Minibinder design against a cyanobacterial Ser-Thr-rich membrane family protein

The target was a Ser-Thr-rich glycosyl-phosphatidyl-inositol-anchored membrane family protein from Cyanobacteriota, possibly a single domain of it. The site spanned several strands and their neighboring loops, and the binder was a helical protein of 71 residues. All structures and changes in binding described here came from computation, not measurement.

Target sequence: MENDKSANLTIEALPDTQPPLVKVISPNGGEILKVGDWVTIMWKSLDNVEIVEHRVRISRQGQNGTFAPIVKGLDGDDMSYDWQVTGPGTSKAVIQVVAFDAAGNRGFDNSDTPFIIQP

Starting binder sequence: DLSEEEKLRRKNMKKAKEFLEATLLDIKKKGFKNYEKDAEELREKILKMFEGKIDPEEFTKAMKELLEKYR

The two are predicted to dock like this:
Amino acid sequence: MENDKSANLTIEALPDTQPPLVKVISPNGGEILKVGDWVTIMWKSLDNVEIVEHRVRISRQGQNGTFAPIVKGLDGDDMSYDWQVTGPGTSKAVIQVVAFDAAGNRGFDNSDTPFIIQP
Amino acid sequence: DLSEEEKLRRKNMKKAKEFLEATLLDIKKKGFKNYEKDAEELREKILKMFEGKIDPEEFTKAMKELLEKYR
């Protein structure tokens, strides 16, 4: 009697537990940073359930590049991380902040446009 | 003096306000126009959510729609 509800139900059930919303505040594009500088990475996050962890990652090859970890295990209430800028330099740096909620969902946001890291 | 439930409600309202305002700043920086009506509607939803008149899920859905509209 049921139509192809297993696939539709699975898809429909996922929207009931929305992933966290994330917004990278800075670096968010166009900044010129230098290896060795201390920079505060800033973001906001929002979810209808508790956020339990943030992670911060970086791509040096733009939005579609490989994201490598900067830090893991940040608290769900953390909205910043003090980062000592690492090399190598790039003109296509992008920060990604990932949030994990208590329901097991994850969400993320990237810097809107690339920023520059000078060696 | 505030109950733990009231502290959580205030924290969630502050987070919602801060997220909305950060998003609106991005929308403005990207050069979009005519977002002020959307902004007022979402500010009103924050107040209704704090008053218990709508679920937090309704607000986060509206925020997601705003992000998609002005991406």
């Amino acid at each position: 009697m049921e139509n192809d509800k297993s696939a539709n139900l699975t898809i429909e059930a996922l929207p009931d537990t929305q992933p966290p919303l994330v917004k990278v505040i800075s670096p968010n594009g166009g900044e010129i940073l230098k290896v060795g500088d201390w920079v505060t990475i800033m973001w906001k996050s929002l979810d209808n359930v508790e956020i339990v962890e943030h992670r911060v990652r970086i791509s040096r090859q733009g939005q579609n590049g490989t994201f490598a970890p900067i830090v893991k295990g940040l608290d769900g209430d953390d909205m910043s991380y003090d980062w000592q800028v690492t090399g190598p330099g790039t003109s296509k740096a992008v920060i990604q902040v990932v949030a994990f909620d208590a329901a097991g969902n994850r969400g993320f946001d990237n810097s809107d446009t690339p920023f520059i890291i000078q060696p | 003096d505030l109950s733990e439930e009231e502290k959580l409600r205030r924290k969630n309202m502050k987070k919602a306000k801060e997220f909305l305002e950060a998003t609106l700043l991005d929308i403005k920086k990207k050069g979009f126009k005519n977002y002020e009506k959307d902004a007022e509607e979402l500010r009103e939803k924050i107040l209704k959510m704090f008053e218990g008149k709508i679920d937090p899920e309704e607000f986060t859905k509206a925020m997601k729609e705003l992000l998609e509209k002005y991406r």

At the start, the binder's first helix laid Phe19 against target Leu21, Val22, Lys23, Lys44, Ser45 and Leu46. Binder Lys11, Glu18 and Asp26 formed salt bridges with target Asp77, Lys44 and Lys23, respectively. The third helix met target Gln18, Leu21 and the stretch from Leu46 to Asn48. Each candidate was compared with the template, the best design up to that point, which was initially the starting binder.

The first candidate, E5A+T60Y, was computed to be neutral. Binder position 5 had no lasting contact with the target as either residue. In the third helix, Thr60 had hydrogen-bonded to target Gln18 and rested against Leu46, Asp47 and Asn48. Tyrosine kept that packing but exchanged the Gln18 bond for one to the Asp47 backbone, apparently an even trade. The template was unchanged.

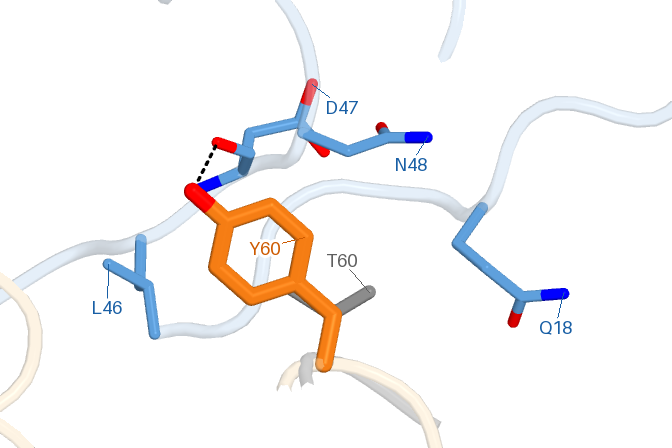
T60Y beside target Gln18, Leu46, Asp47 and Asn48, with the old side chain gray, the new one orange and target residues blue. Here and below, any dashes link polar atoms that lie close in one sampled model; the discussion ignores those that don't recur across predictions.

K30L+E57M was expected to be a far weaker binder and was dropped. Lys30, in the first helix, had only grazed target Asp112, while Glu57, in the third, had made a backbone hydrogen bond with Gln18. The candidate could not be placed reliably on the target, and those modest contacts did not reveal which replacement was responsible.

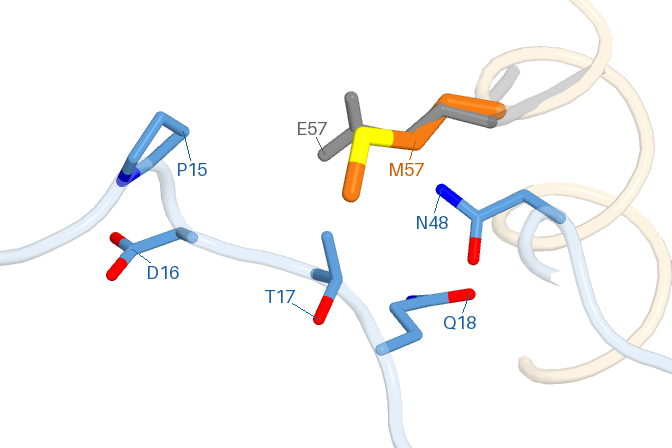
E57M with target Pro15, Asp16, Thr17, Gln18 and Asn48.

M13L+T60Y was expected to leave affinity essentially unchanged. Position 13, in the first helix, did not engage the target before or after. This time Tyr60 lay against target Gln18, Leu21, Asp47 and Asn48 without a hydrogen bond. Elsewhere, binder Lys15 paired with target Asp77 and binder Glu57 bonded to Asn48. The loops seemed to have room for a ring at position 60 without rewarding it, and the template stayed.

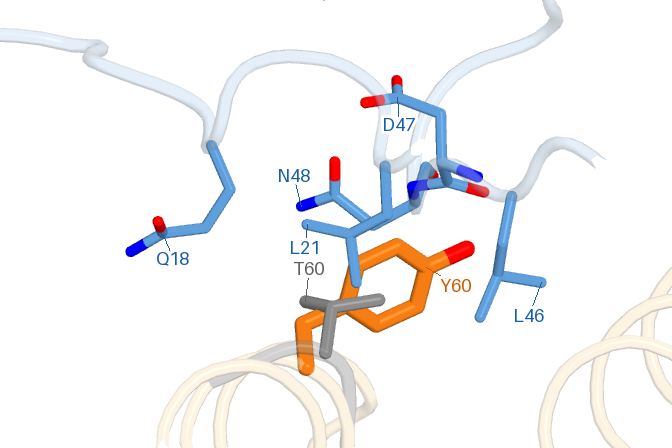
T60Y among target Gln18, Leu21, Leu46, Asp47 and Asn48.

For P56F+K64V, both in the third helix, the computed effect was negligible. Phenylalanine extended the contact at position 56 from target Asn48 to Leu46 and Asp47, and valine settled against Leu21, which Lys64 had only brushed. However, binder Thr60 lost Leu46 and Asp47, and binder Leu67 lost Leu21. The new side chains may simply have taken over their neighbors' work, and neither was kept.

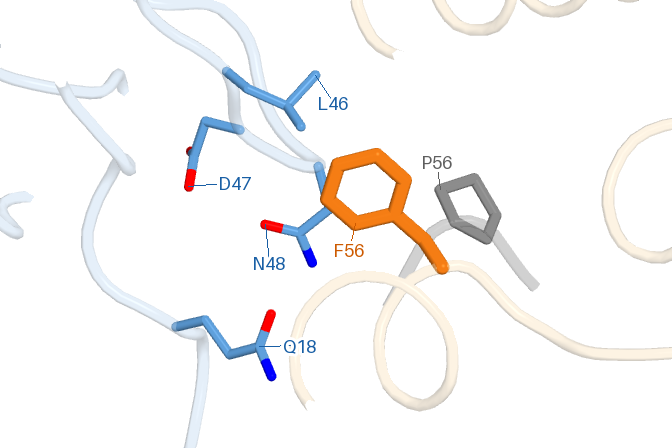
P56F near target Gln18, Leu46, Asp47 and Asn48.

A16M+T60Q was expected to bind about as well as the template. Methionine reached from the first helix onto target Leu46, which alanine had scarcely met. Gln60 gave up threonine's bond to Gln18 and its Leu46 contact, but hydrogen-bonded to Asp47 and the backbones of Pro19 and Asn48. Such bonds must compete with water, which may explain the lack of gain. The template was retained.

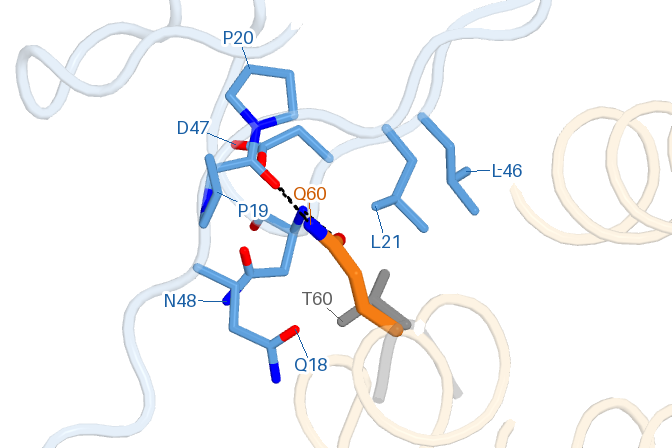
T60Q with target Gln18, Pro19, Pro20, Leu21, Leu46, Asp47 and Asn48.

K64R+L66V was computed to be favorable. Where binder Lys64 had skimmed target Leu21, arginine lay against it and hydrogen-bonded to the Pro19 backbone. Arginine suits such a spot because its chain can cover a nonpolar residue while its tip donates to a carbonyl. Position 66 had no persistent target contact either way, so Arg64 was the likelier contributor, although it was not tested alone. Both replacements entered the template.

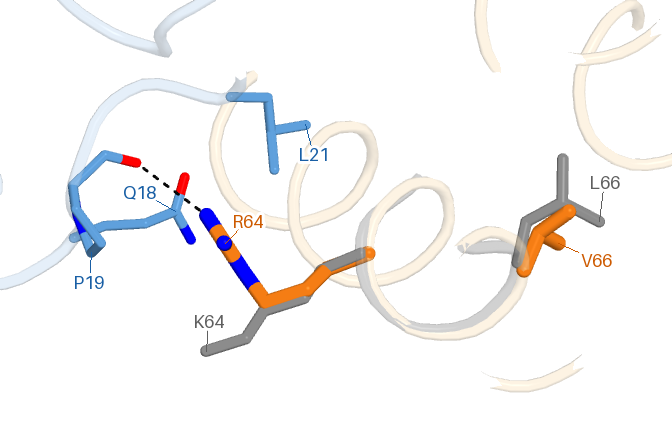
K64R+L66V with target Gln18, Pro19 and Leu21, the old binder overlaid on the new pose.

K15Y+F19R was expected to reduce affinity sharply, and no dependable pose emerged. In the first helix, Lys15 had lightly touched target Ser45, Leu46, Gly76 and Asp77, while Phe19 had covered the strands between Leu21 and Leu46. Arginine there would bring a positive charge to a partly nonpolar patch flanked by target Lys23 and Lys44. That was a plausible cause, though Tyr15 could have contributed. The pair was discarded.

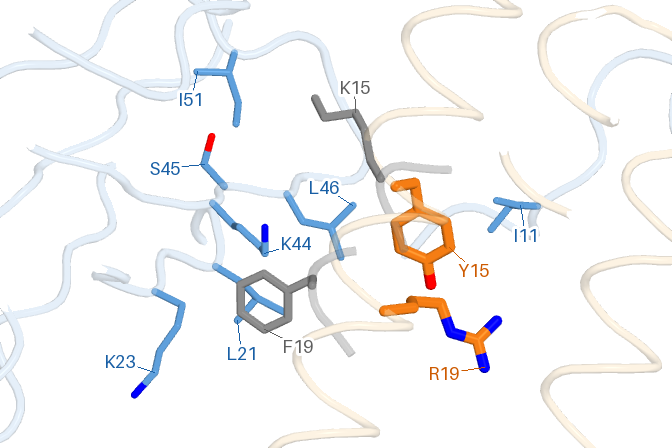
K15Y+F19R with target Ile11, Leu21, Lys23, Lys44, Ser45, Leu46 and Ile51.

E18V+F19D was computed to be strongly unfavorable and was also discarded. Its binding mode was too uncertain to assign contacts. Valine could not reproduce the salt bridge from binder Glu18 to target Lys44, and aspartate offered little to cover Leu21 and Leu46. With both charges now tried at position 19, loss of the ring looked a better shared explanation than charge repulsion.

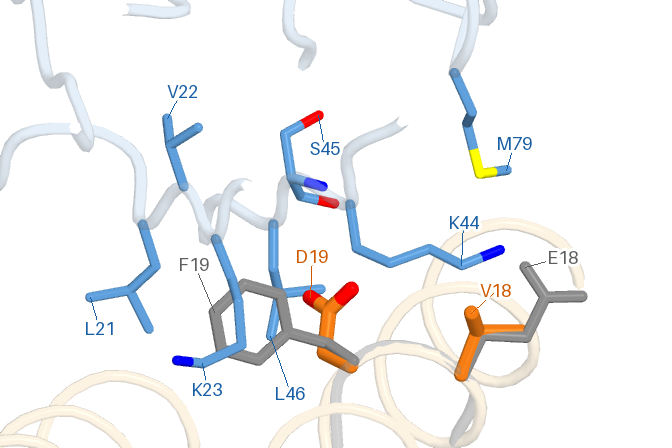
E18V+F19D laid onto the earlier design's pose, with target Leu21, Val22, Lys23, Lys44, Ser45, Leu46 and Met79.

The candidate P56L+L67V was expected to enhance affinity. In the third helix, Leu56 touched target Asn48 as proline had, while the shorter Val67 lost contact with Leu21. Elsewhere, binder Arg64 gained contact with Gln18, and binder Lys30 came against Asp112, though also near the like-charged Lys23. The replaced residues' own contacts did not explain the gain, which may have reflected a small shift in how the helices sat. This candidate became the template.

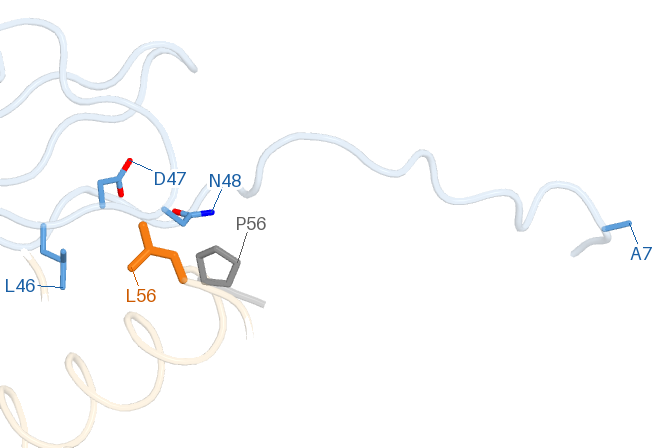
P56L with target Ala7, Leu46, Asp47 and Asn48.

A much weaker binder was expected from K15Q+F19L. Binder Gln15 touched target Met79 in place of lysine's glancing contacts around Ser45 and Gly76. Leu19 still reached Leu21, Lys44 and Leu46, but lost Val22, Lys23 and Ser45, and binder Lys30 left Asp112. Nonpolar character alone seemed insufficient at position 19, perhaps because leucine could not span the strands as a flat ring did. The template stayed.

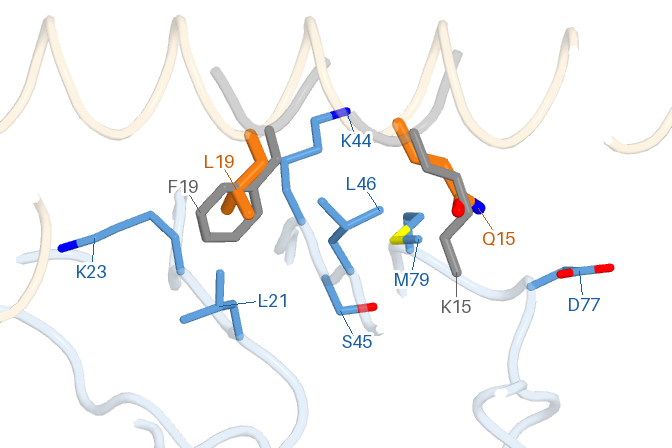
K15Q+F19L with target Leu21, Lys23, Lys44, Ser45, Leu46, Asp77 and Met79.

E57K+M63L was computed to make little difference and was not adopted. In this template, binder Glu57 lay against target Asn48 and Asp16, an awkward meeting of two acids in the latter case. Lysine removed that repulsion but touched only Asn48, forming no salt bridge. Further along the third helix, Leu63 covered target Leu21 as methionine had. Binder Phe59 lost its Leu46 contact, possibly canceling any benefit.

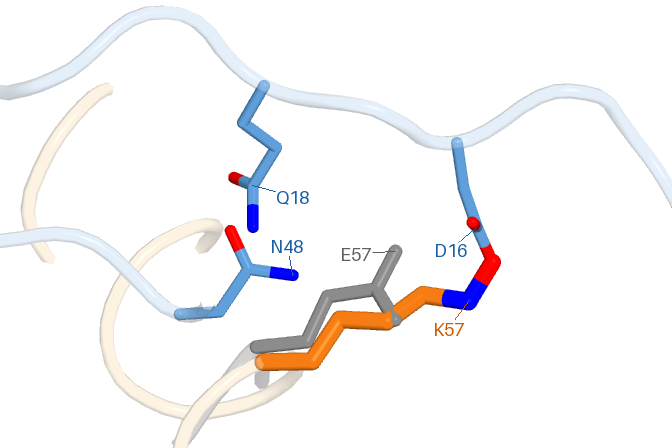
E57K near target Asp16, Gln18 and Asn48.

With F19P+F59W, affinity was expected to fall steeply, and the complex could not be modeled with confidence. Proline removed the Phe19 ring and, lacking a backbone NH, probably disturbed the first helix as well. Tryptophan added bulk in the third helix, where Phe59 had rested against target Leu46. The two effects could not be separated, and neither replacement was kept.

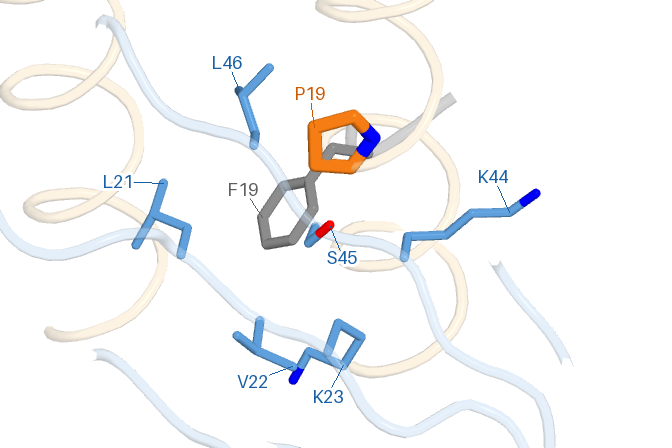
F19P laid onto the earlier design's pose, with target Leu21, Val22, Lys23, Lys44, Ser45 and Leu46.

A16F+E57H was computed to be highly unfavorable. Binder Phe16 contacted target Leu46, as alanine did in this template, while His57 left Asp16 and only skimmed Gln18 and Asn48. Binder Thr60 and Met63 gained contact with Asn48 and Leu46, respectively, and Lys30 lost Asp112. These changes did not readily explain so large a loss. A rigid ring at position 16 may have fitted less easily than the earlier flexible methionine. The template stood.

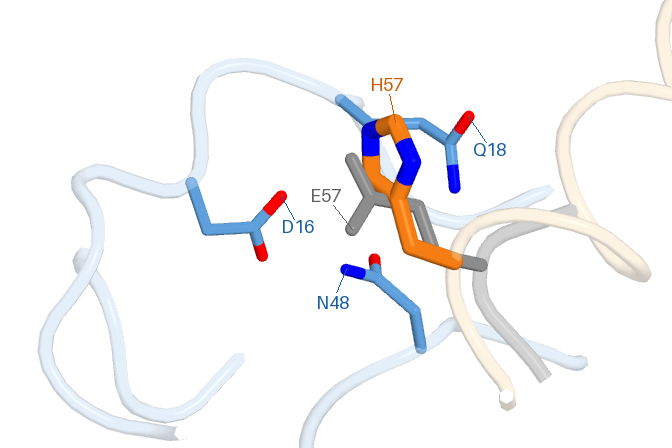
E57H near target Asp16, Gln18 and Asn48.

No appreciable change in affinity was expected from E18M+E57Y. Binder Met18 gave up the salt bridge to target Lys44 and contacted Met79 instead. Tyr57 removed the acid beside Asp16 and spread over Pro15, Gln18 and Asn48. The Glu18 salt bridge therefore appeared dispensable, at least with this new packing to offset it. The candidate was not carried forward.

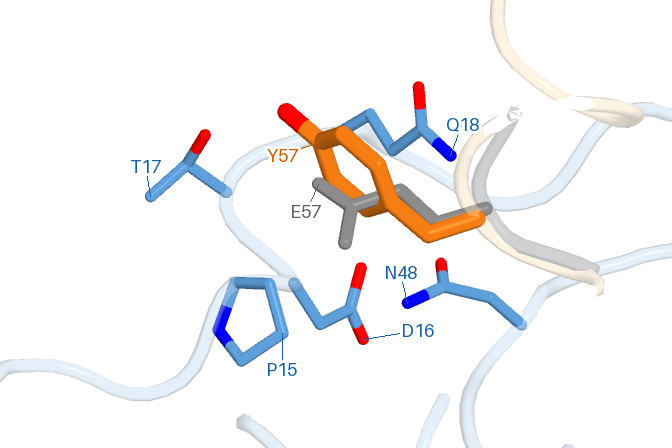
E57Y with target Pro15, Asp16, Thr17, Gln18 and Asn48.

K11F+F19L was expected to be a substantially weaker binder and was set aside. Binder Phe11 touched target Asp77 but could not replace lysine's salt bridge. Leu19 again lost Val22, Lys23 and Ser45, despite new contacts from binder Lys15 to Ser45 and Leu46, and from binder Leu56 to Leu46. A similar loss with two different partner replacements strengthened the case against leucine at position 19.

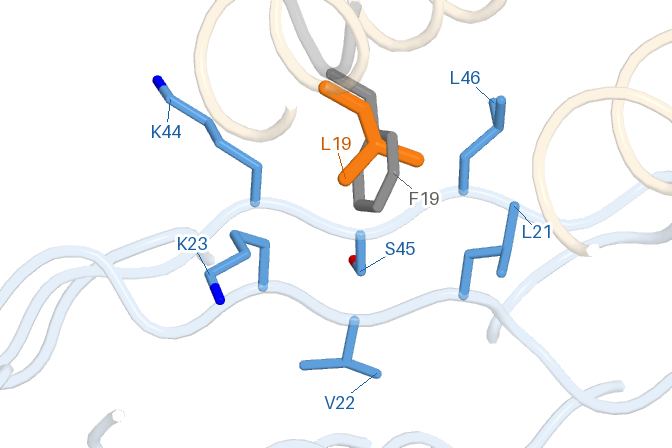
F19L with target Leu21, Val22, Lys23, Lys44, Ser45 and Leu46.

The computed effect of K11R+F59W was unfavorable. Although it kept the positive charge, binder Arg11 made no lasting target contact, and binder Lys15 paired with Asp77 instead. Trp59 rested against target Leu46 just as phenylalanine had, gaining no new partner for its bulk. Either the lost Lys11 salt bridge or the larger ring could have been responsible, and the template was unchanged.

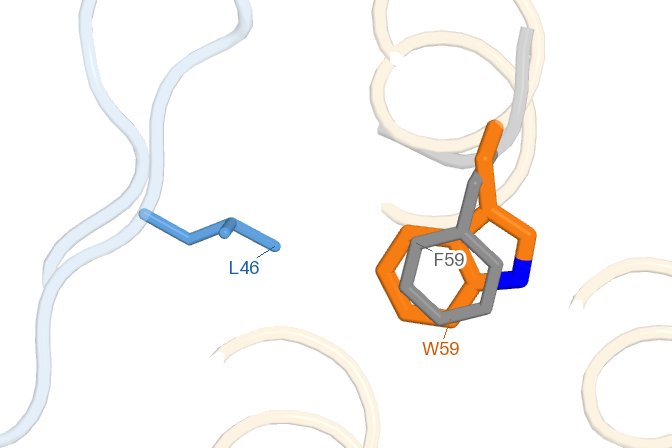
F59W beside target Leu46.

L56P+T60R was expected to reduce affinity greatly. Binder Thr60 had only light contacts in this template, whereas arginine formed a salt bridge with target Asp47 and hydrogen bonds to Asn48 and the Gln18 and Pro19 backbones. Meanwhile, the restored Pro56 hardly reached Asn48, and binder Arg64 lost Gln18. Undoing part of an earlier gain may have mattered, as may crowding two arginines a helical turn apart. A rich polar network did not ensure a better prediction, and the candidate was dropped.

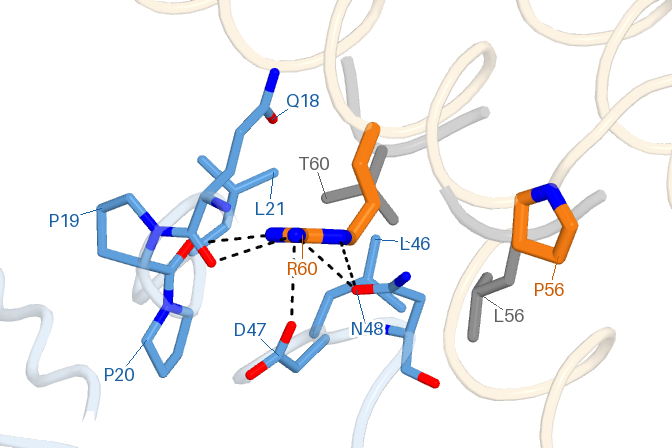
L56P+T60R with target Gln18, Pro19, Pro20, Leu21, Leu46, Asp47 and Asn48.

K15R+E57M was expected to be a stronger binder and became the template. Binder Lys15 had only brushed the target, but arginine hydrogen-bonded to Ser45 and the backbones of Ser45 and Gly76, formed a salt bridge with Asp77, and lay against Leu46 and Met79. Its broad guanidinium group suited this cluster of acceptors. Met57 kept the Asn48 contact without putting an acid beside Asp16. Other replacements of Glu57 had brought no gain, so Arg15 was the likelier driver. The result also cast suspicion on K30L in the earlier K30L+E57M, although the template had changed since.

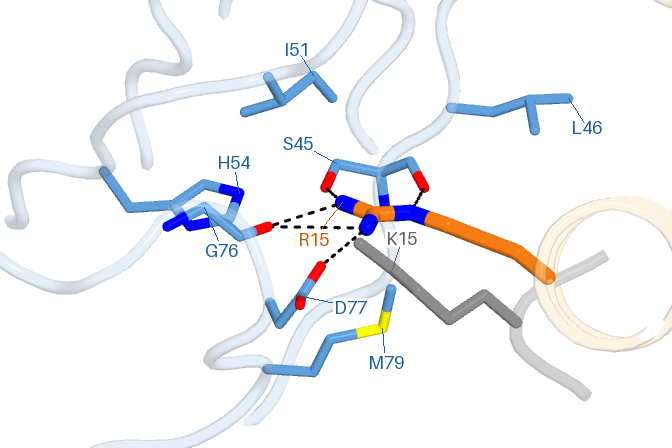
K15R with target Ser45, Leu46, Ile51, His54, Gly76, Asp77 and Met79.

This last template was the best design overall. It carried K15R+P56L+E57M+K64R+L66V+L67V, had a confidently predicted interface, and was expected to be a far stronger binder than the start.

Final binder sequence: DLSEEEKLRRKNMKRAKEFLEATLLDIKKKGFKNYEKDAEELREKILKMFEGKIDLMEFTKAMREVVEKYR

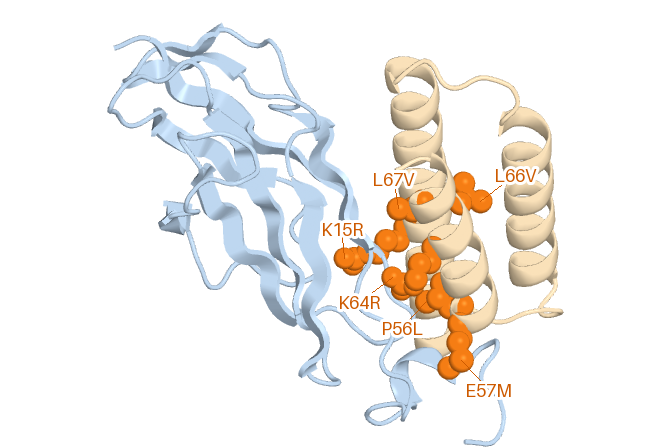
The final complex, with the target pale blue, the binder pale orange and side chains that differ from the start as orange spheres.

The predictions favored a binder centered on Phe19, its ring spanning the target strands around Leu21 and Leu46. Nonpolar binder residues surrounded it, with Ala16 and Phe59 against Leu46 and Met63 against Leu21. At the edges, the favored designs used arginines that combined packing with backbone hydrogen bonds: Arg15 at target Ser45, Gly76 and Asp77, and Arg64 at Pro19 and Leu21. They also retained Lys11 for target Asp77, Asp26 for Lys23 and Lys30 near Asp112, and placed Leu56 and Met57 against Asn48. Binder positions 18, 57 and 60 accepted some variety, with no predicted need to move beyond threonine at 60.

Above all, the predictions argued against replacing Phe19, since every candidate that did so was expected to bind far more weakly. Because replacements always came in pairs, the other cautions were more tentative: larger rings at binder positions 16 and 59, histidine at 57, loss of Lys11 or Lys30, and arginine at 60 combined with proline at 56.